Substitutions in a minibinder against LexA

The target is LexA, the SOS-response transcriptional repressor of Plesiocystis pacifica.

Target sequence: MNAMDQLKQCRPLTARQARVLELIQVMTTERGYPPTRRELRDRLGLKSTTSVQEYLKALQAKGRIQLDAKVGRGIRIMGLLYLEK

Starting binder sequence: MIRRIIRILESGRYTEATFRRIMDIAEQYGDGEAYDAADDALIIYLDIRAGDDDENRRDLRRLIRRLVRLKRRILAQ

A model of the two together, with the target as the first chain:
Amino acid sequence: MNAMDQLKQCRPLTARQARVLELIQVMTTERGYPPTRRELRDRLGLKSTTSVQEYLKALQAKGRIQLDAKVGRGIRIMGLLYLEK
Amino acid sequence: MIRRIIRILESGRYTEATFRRIMDIAEQYGDGEAYDAADDALIIYLDIRAGDDDENRRDLRRLIRRLVRLKRRILAQ
């Protein structure tokens, strides 16, 4: 059981949500700054940034990211200090 | 209300509002499983509207079946 499953007050991410969070982590590590919604859309193979925004809202609701609309790259990953590899 | 939602899902007459209503109801009942399934369905539905593809349609059909099963389980109590 991983640490996420041990957090009783947090529901686990869906597989789709987890994929999005992982991609945000990977892209941020590769670049040193978070991706835009458009960059995430393209990387995920989605058709709409609206779809991306809904994933981001779901991740924020579960406490995994924080969104700052005042910053163009305003996705902040919460509670994760390092990416593997 | 739940029976009406099931009929809408089974008939294929769902819209963005349908999934948001399921999410609202699931939140009121504390049903995280139904909330997450409806949220995923909403996202796929919105993406289909922006650009239809077969993979998204298959994924949406799977999620619709799951939502119907989850809501029928509540009615069976």

Every structure and binding outcome here is a computational prediction, and none comes from an experiment.

1. Which way does binding move with the substitution A50Q, in the binder's helix 3? Result: Downward; predicted binding deteriorates. The alanine rests against target K47 and S48, and with glutamine the binder can no longer be placed reliably on LexA. A methyl group may fit where a longer, polar side chain does not. The starting design remains the reference, the best so far, on which the next round builds.

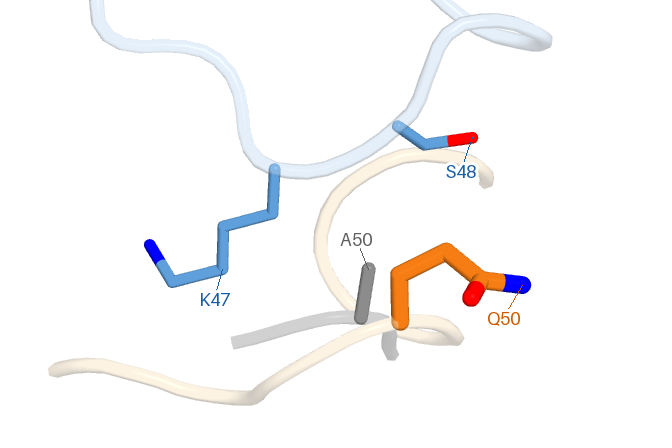
A50Q beside target K47 and S48, with the old side chain in gray, the new one in orange and target residues in blue. Throughout, dashed lines are the polar contacts of just the one model drawn; only those that persist from model to model count as bonds in the text.

2. Would we regret ordering D36Q, also in helix 3? Result: Probably; predicted binding gets far worse. Binder D36 forms salt bridges with target R11 and K62 and lies against target T14, whereas the variant has no dependable binding mode. Glutamine can hydrogen-bond but carries no charge, which suggests that this basic patch needs an acidic partner. D36 stays.

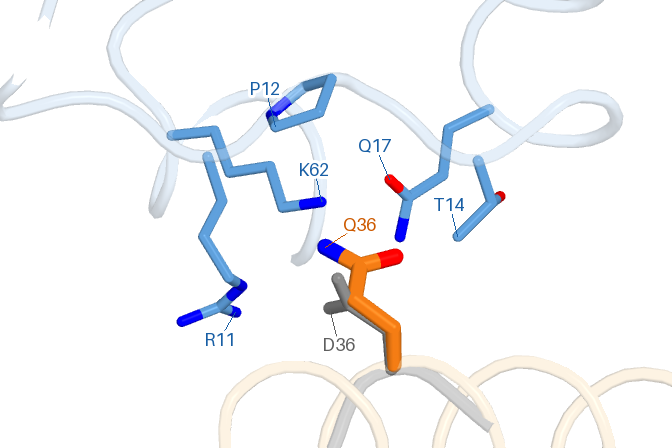
D36Q laid onto the earlier design's pose, with target R11, P12, T14, Q17 and K62.

3. Is binding preserved, improved or reduced following A50D? Result: Reduced, by prediction. An acid beside target K47 might seem attractive, but replacing the alanine that touches target K47 and S48 leaves the complex uncertain. Since glutamine and aspartate both do worse, added size or polarity is a likelier cause than charge alone. The reference keeps A50.

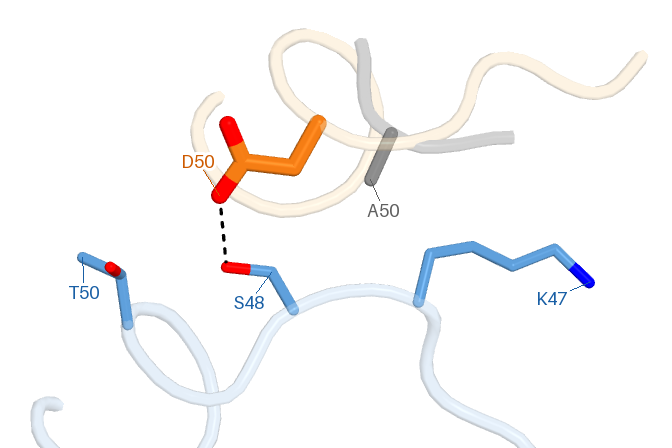
A50D with target K47, S48 and T50.

4. Is there any binding penalty from D47E, in helix 3? Result: None; the prediction is a bonus. Like the aspartate, the glutamate lies against target L46, K47 and S51, and hydrogen-bonds to S51 and to the backbone of K47 and S48. The bond from its own backbone to target S51 disappears, as do binder D40's hydrogen bond to target T14 and its packing against T14 and R16. In exchange, binder L42 meets target E54, binder L46 meets target T50, and the backbone of binder G51 hydrogen-bonds to target K47. The extra methylene may preserve the anchor while letting the helix settle differently. The D47E variant becomes the reference.

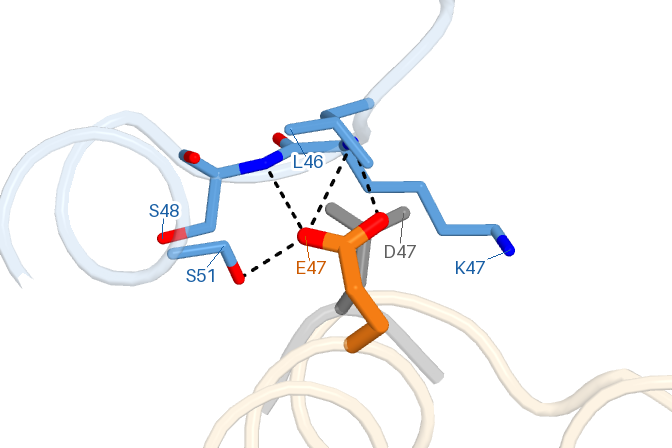
D47E with target L46, K47, S48 and S51.

5. Would you keep or drop E27L, in helix 2? Result: Either way; computed binding hardly shifts. Binder E27 makes a salt bridge with target K8 but also sits near the like charge of target D5. Leucine gives up both for nonpolar contact with target M4 and K8, plausibly an even trade. The reference retains E27.

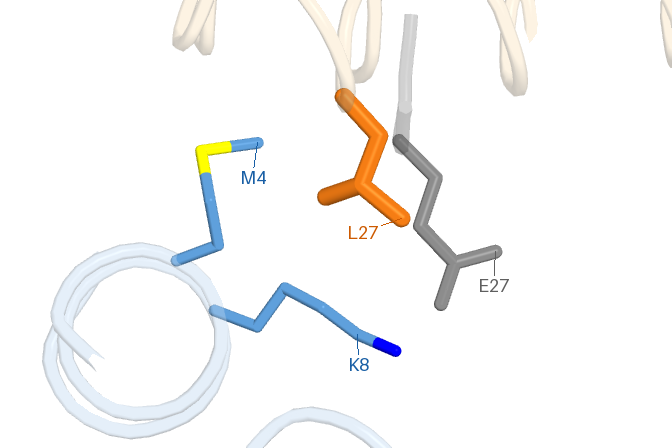
E27L with target M4 and K8.

6. In which direction, if any, does I44D in helix 3 send binding? Result: Steeply downward, as modelled. The isoleucine leans on target R16, and with aspartate no trustworthy complex emerges. Arginine has a hydrocarbon stem as well as a charged tip, so a nonpolar neighbour can suit it. Another acid may also sit poorly between binder D40 and E47. I44 stays.

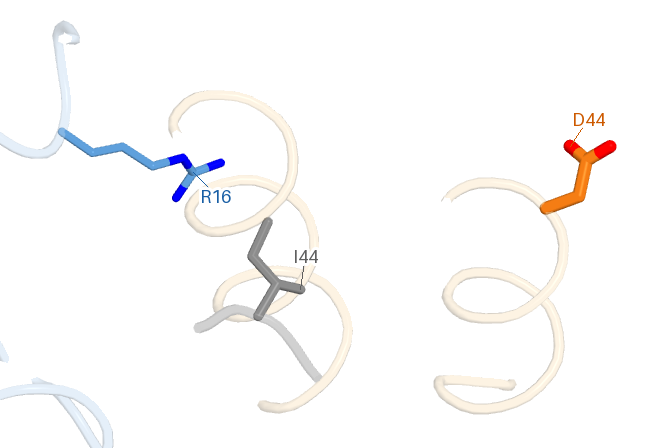
I44D laid onto the earlier design's pose, with target R16.

7. Is D59E, in helix 4, an order we would regret? Result: No, it improves predicted binding. Both acids form a salt bridge with target R16, so the type of contact does not explain the gain. Perhaps the longer side chain reaches the arginine with less strain. D59E joins D47E in the reference.

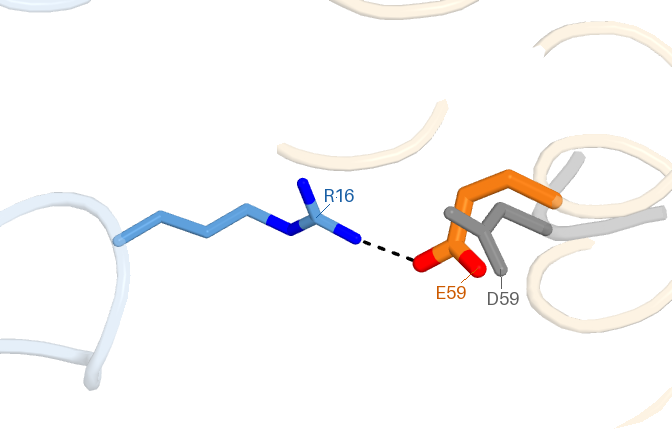
D59E with target R16.

8. Does D40Q, in helix 3, preserve, improve or reduce binding? Result: Predicted binding is roughly preserved. In the reference, binder D40 only grazes target T14 and R16. Glutamine makes fuller contact with R16 but removes a negative charge near it. Either these effects offset each other or the position now contributes little. The substitution is not carried forward.

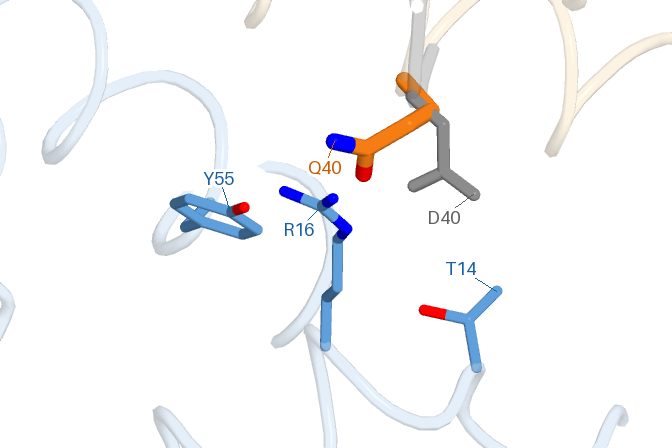
D40Q with target T14, R16 and Y55.

9. Does N56L, in helix 4, carry a binding penalty? Result: None to speak of is predicted, and no bonus either. Asparagine and leucine alike just brush target K47. A more hydrophobic side chain helps mainly when it has a surface to bury against, and this one seems too peripheral. The reference keeps N56.

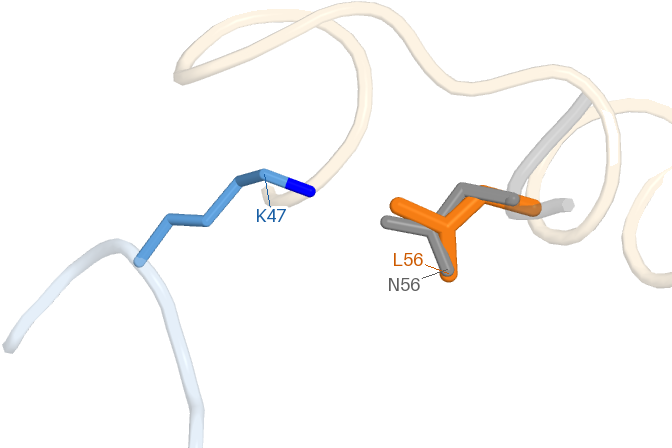
N56L with target K47.

10. Should we keep the E47L variant or drop it? Result: Drop it; modelled binding suffers badly. Binder E47 hydrogen-bonds to target S51 and to the backbone of target K47 and S48. A leucine side chain can make none of these bonds, and the variant finds no convincing placement. Bulk alone appears insufficient here.

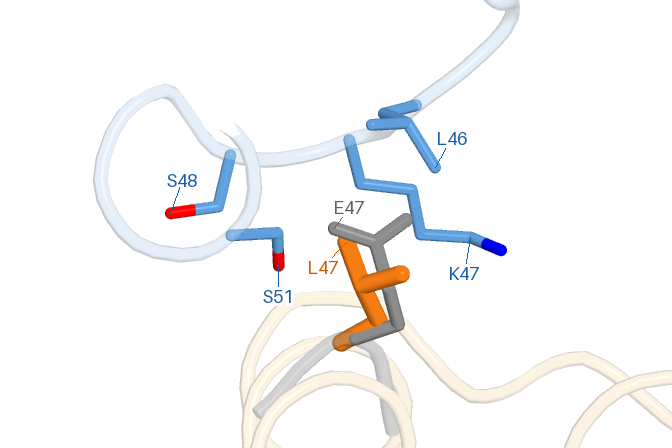
E47L laid onto the earlier design's pose, with target L46, K47, S48 and S51.

11. Which way does binding go with I44K? Result: Sharply downward, in the prediction. Binder I44 has only a glancing contact with target R16 in the current reference, yet with lysine the binder shifts and the new side chain finds no lasting partner. Repulsion from R16 could contribute, but aspartate also does far worse, so the shared problem may be putting a charge in place of a nonpolar group. I44 stays.

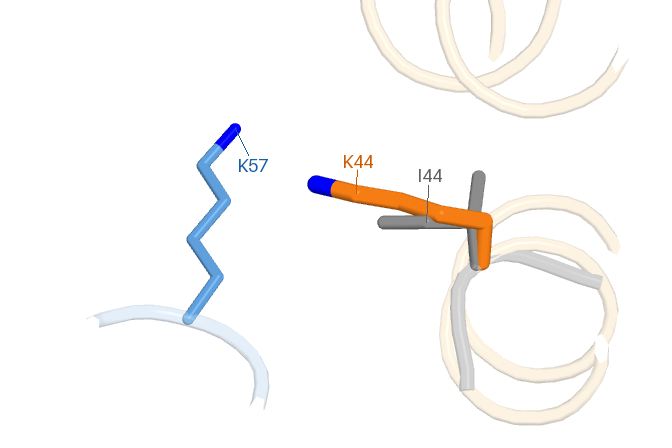
I44K, with the old binder laid onto the new pose and target K57 drawn.

12. Would we regret ordering E47D, which restores the original aspartate while retaining E59? Result: Probably; computed binding gets far worse. Aspartate keeps the packing and hydrogen bonds around target L46, K47, S48 and S51. The backbones of binder D47 and I43 even add hydrogen bonds to target S51, and binder A50 gains contact with target S48. These contacts do not account for the loss, though its direction agrees with round 4. A more connected interface need not be a better one, and E47 stays.

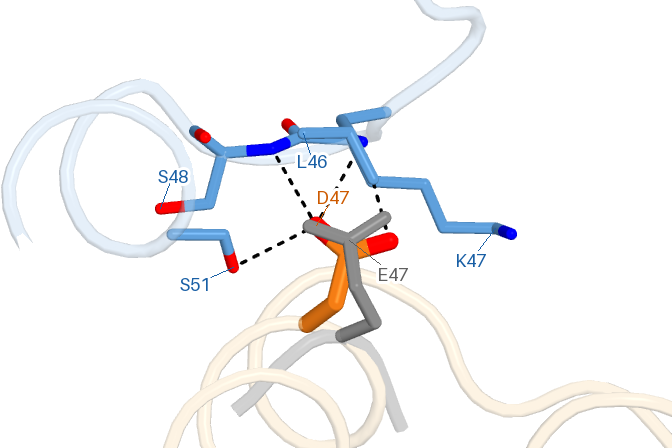
E47D with target L46, K47, S48 and S51.

13. After D40E, is binding preserved, improved or reduced? Result: Essentially preserved, as modelled. Either acid merely skims target T14 and R16. The lengthening that helps at binder positions 47 and 59 creates no firmer contact here, so the reference keeps D40.

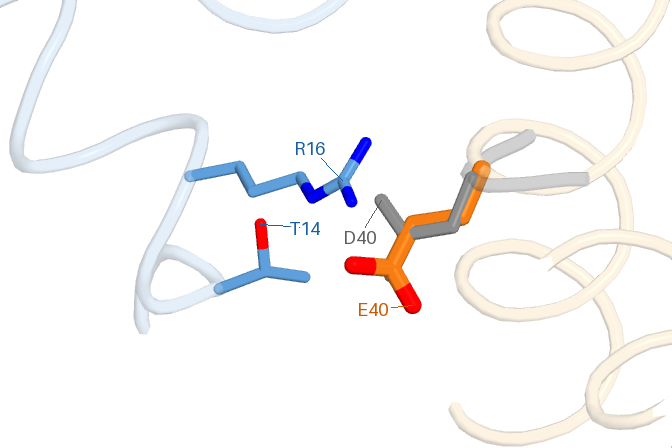
D40E with target T14 and R16.

14. Any penalty from D53E, in the binder loop between helices 3 and 4? Result: Yes, a large predicted penalty. The salt bridge with target K47 is present before and after, so the contacts leave this unexplained. One possibility is that the shorter aspartate better suits the shape of the loop. D53 stays.

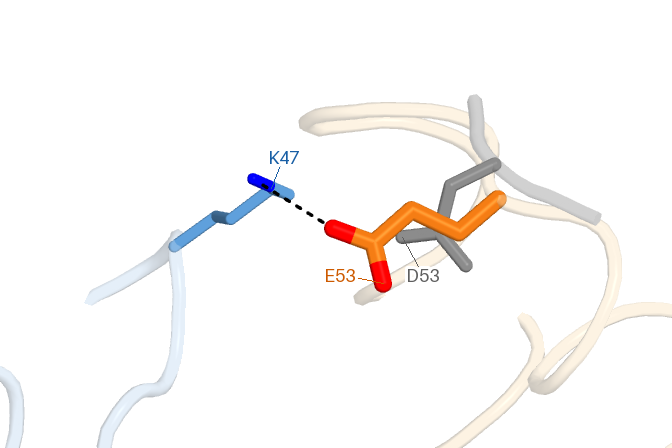
D53E with target K47.

15. Do we keep or drop D53V? Result: Drop it; binding is expected to suffer greatly. Valine loses the salt bridge with target K47 and holds no stable contact of its own. Binder E47 also lets go of target K47 and S48, pairing instead with target R16, while binder I44 settles against that arginine and binder L46 against target S51. Together with round 14, this suggests that both the charge and the length of D53 help organize this end of the interface.

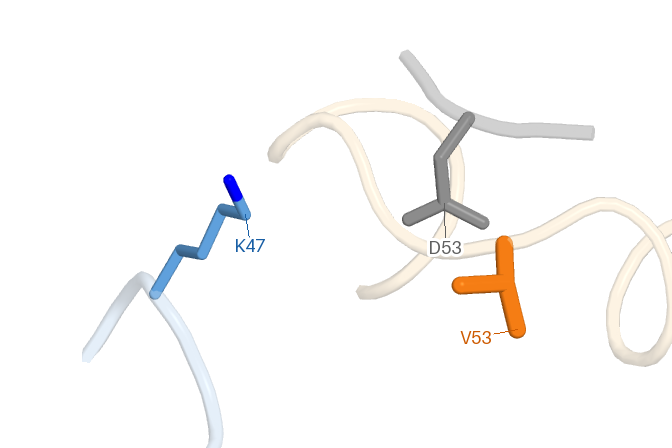
D53V with target K47.

16. In which direction does the charge reversal E27K move binding? Result: Neither; predicted binding is about the same. Binder E27 lies against target K8 and forms a salt bridge with it, while lysine has no persistent target contact. As with leucine, losing the bridge costs little, so it appears dispensable. The reference is unchanged.

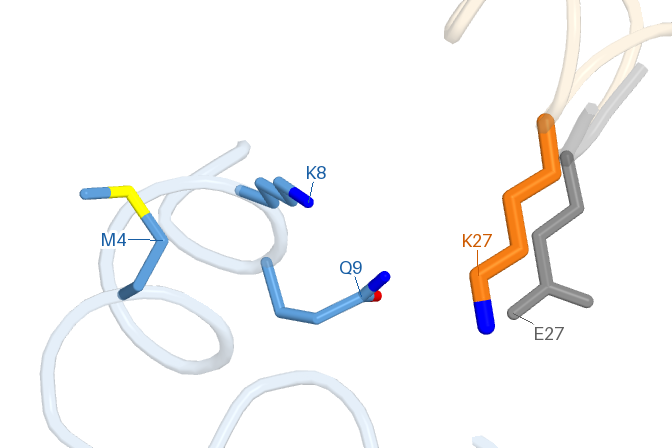
E27K with target M4, K8 and Q9.

17. Would ordering E47N be cause for regret? Result: Probably; predicted binding is far poorer. Glutamate's hydrogen bonds to target K47, S48 and S51 give way to a complex that cannot be modelled with confidence. Asparagine is polar, but shorter and neutral. Considered alongside leucine and aspartate, it points to a need for both reach and negative charge. E47 stays.

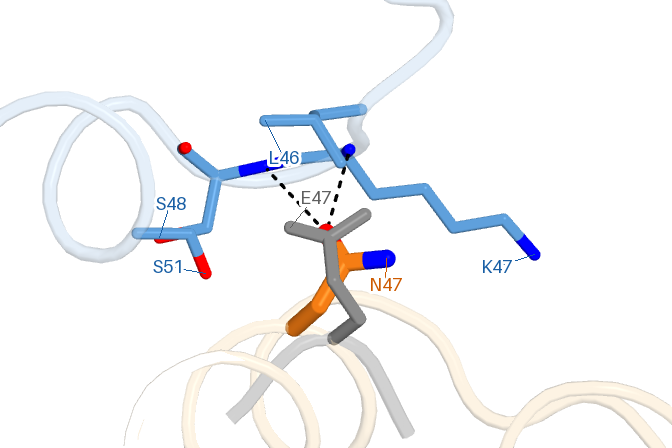
E47N with target L46, K47, S48 and S51.

18. Is binding preserved, improved or reduced by R20Y, in helix 2? Result: More or less preserved, by prediction. Binder R20 forms a salt bridge with target E54 but lies near the positive target K57, and tyrosine scarcely reaches either. Giving up an attraction and a repulsion together may leave the balance level. The reference keeps R20.

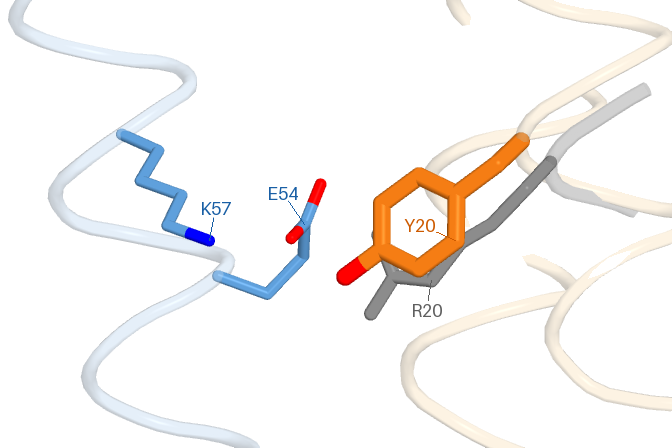
R20Y with target E54 and K57.

19. Is there a binding penalty from Y35W, in helix 3? Result: None; it brings a predicted bonus. Tyrosine makes only faint contact with target R11, whereas tryptophan lies against target R11, A58 and A61. Binder D39 also comes to rest against target E54. The larger indole ring probably covers surface that tyrosine cannot, and two alanines and an arginine make suitable partners for a flat aromatic face. Y35W enters the reference.

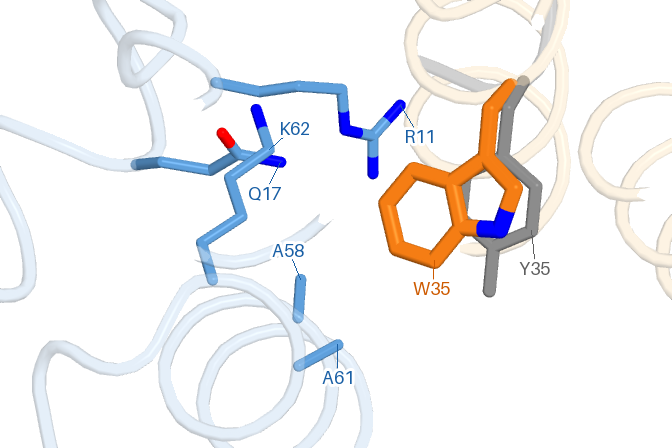
Y35W with target R11, Q17, A58, A61 and K62.

The best design overall combines Y35W, D47E and D59E. It is predicted to bind far better than the starting design, and its interface is modelled with confidence.

Final binder sequence: MIRRIIRILESGRYTEATFRRIMDIAEQYGDGEAWDAADDALIIYLEIRAGDDDENRRELRRLIRRLVRLKRRILAQ

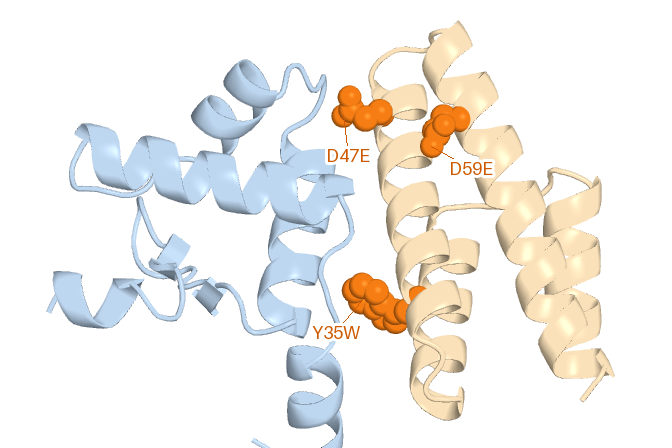
The whole final complex, with the target in pale blue, the binder in pale orange and the side chains that differ from the start as orange spheres.

What, then, does this target want from a binder? The predictions favor an interface built along helix 3, with acids of particular lengths at particular places. Binder position 47 calls for glutamate, hydrogen-bonded to target S51 and the backbone of target K47 and S48. Aspartate is favored at binder position 53, facing target K47, and at position 36, facing target K62 and T14. At binder position 59, glutamate is the better partner for target R16.

Around those acids, the predictions favor nonpolar side chains on the binder: tryptophan at 35 against target R11, A58 and A61, isoleucine at 44, and a small alanine at 50. Binder L42, I43 and L46 add packing across target E54, Y55 and T50, although no round tests them. Binder positions 20, 27, 40 and 56 tolerate the substitutions tried without gaining from them.

The predictions argue against removing the binder's charge at 36, 47 or 53, introducing a charge at 44, or placing a larger polar residue at 50. They also warn against treating aspartate and glutamate as interchangeable: the longer acid is favored at 47 and 59, makes little difference at 40, and is strongly disfavored at 53.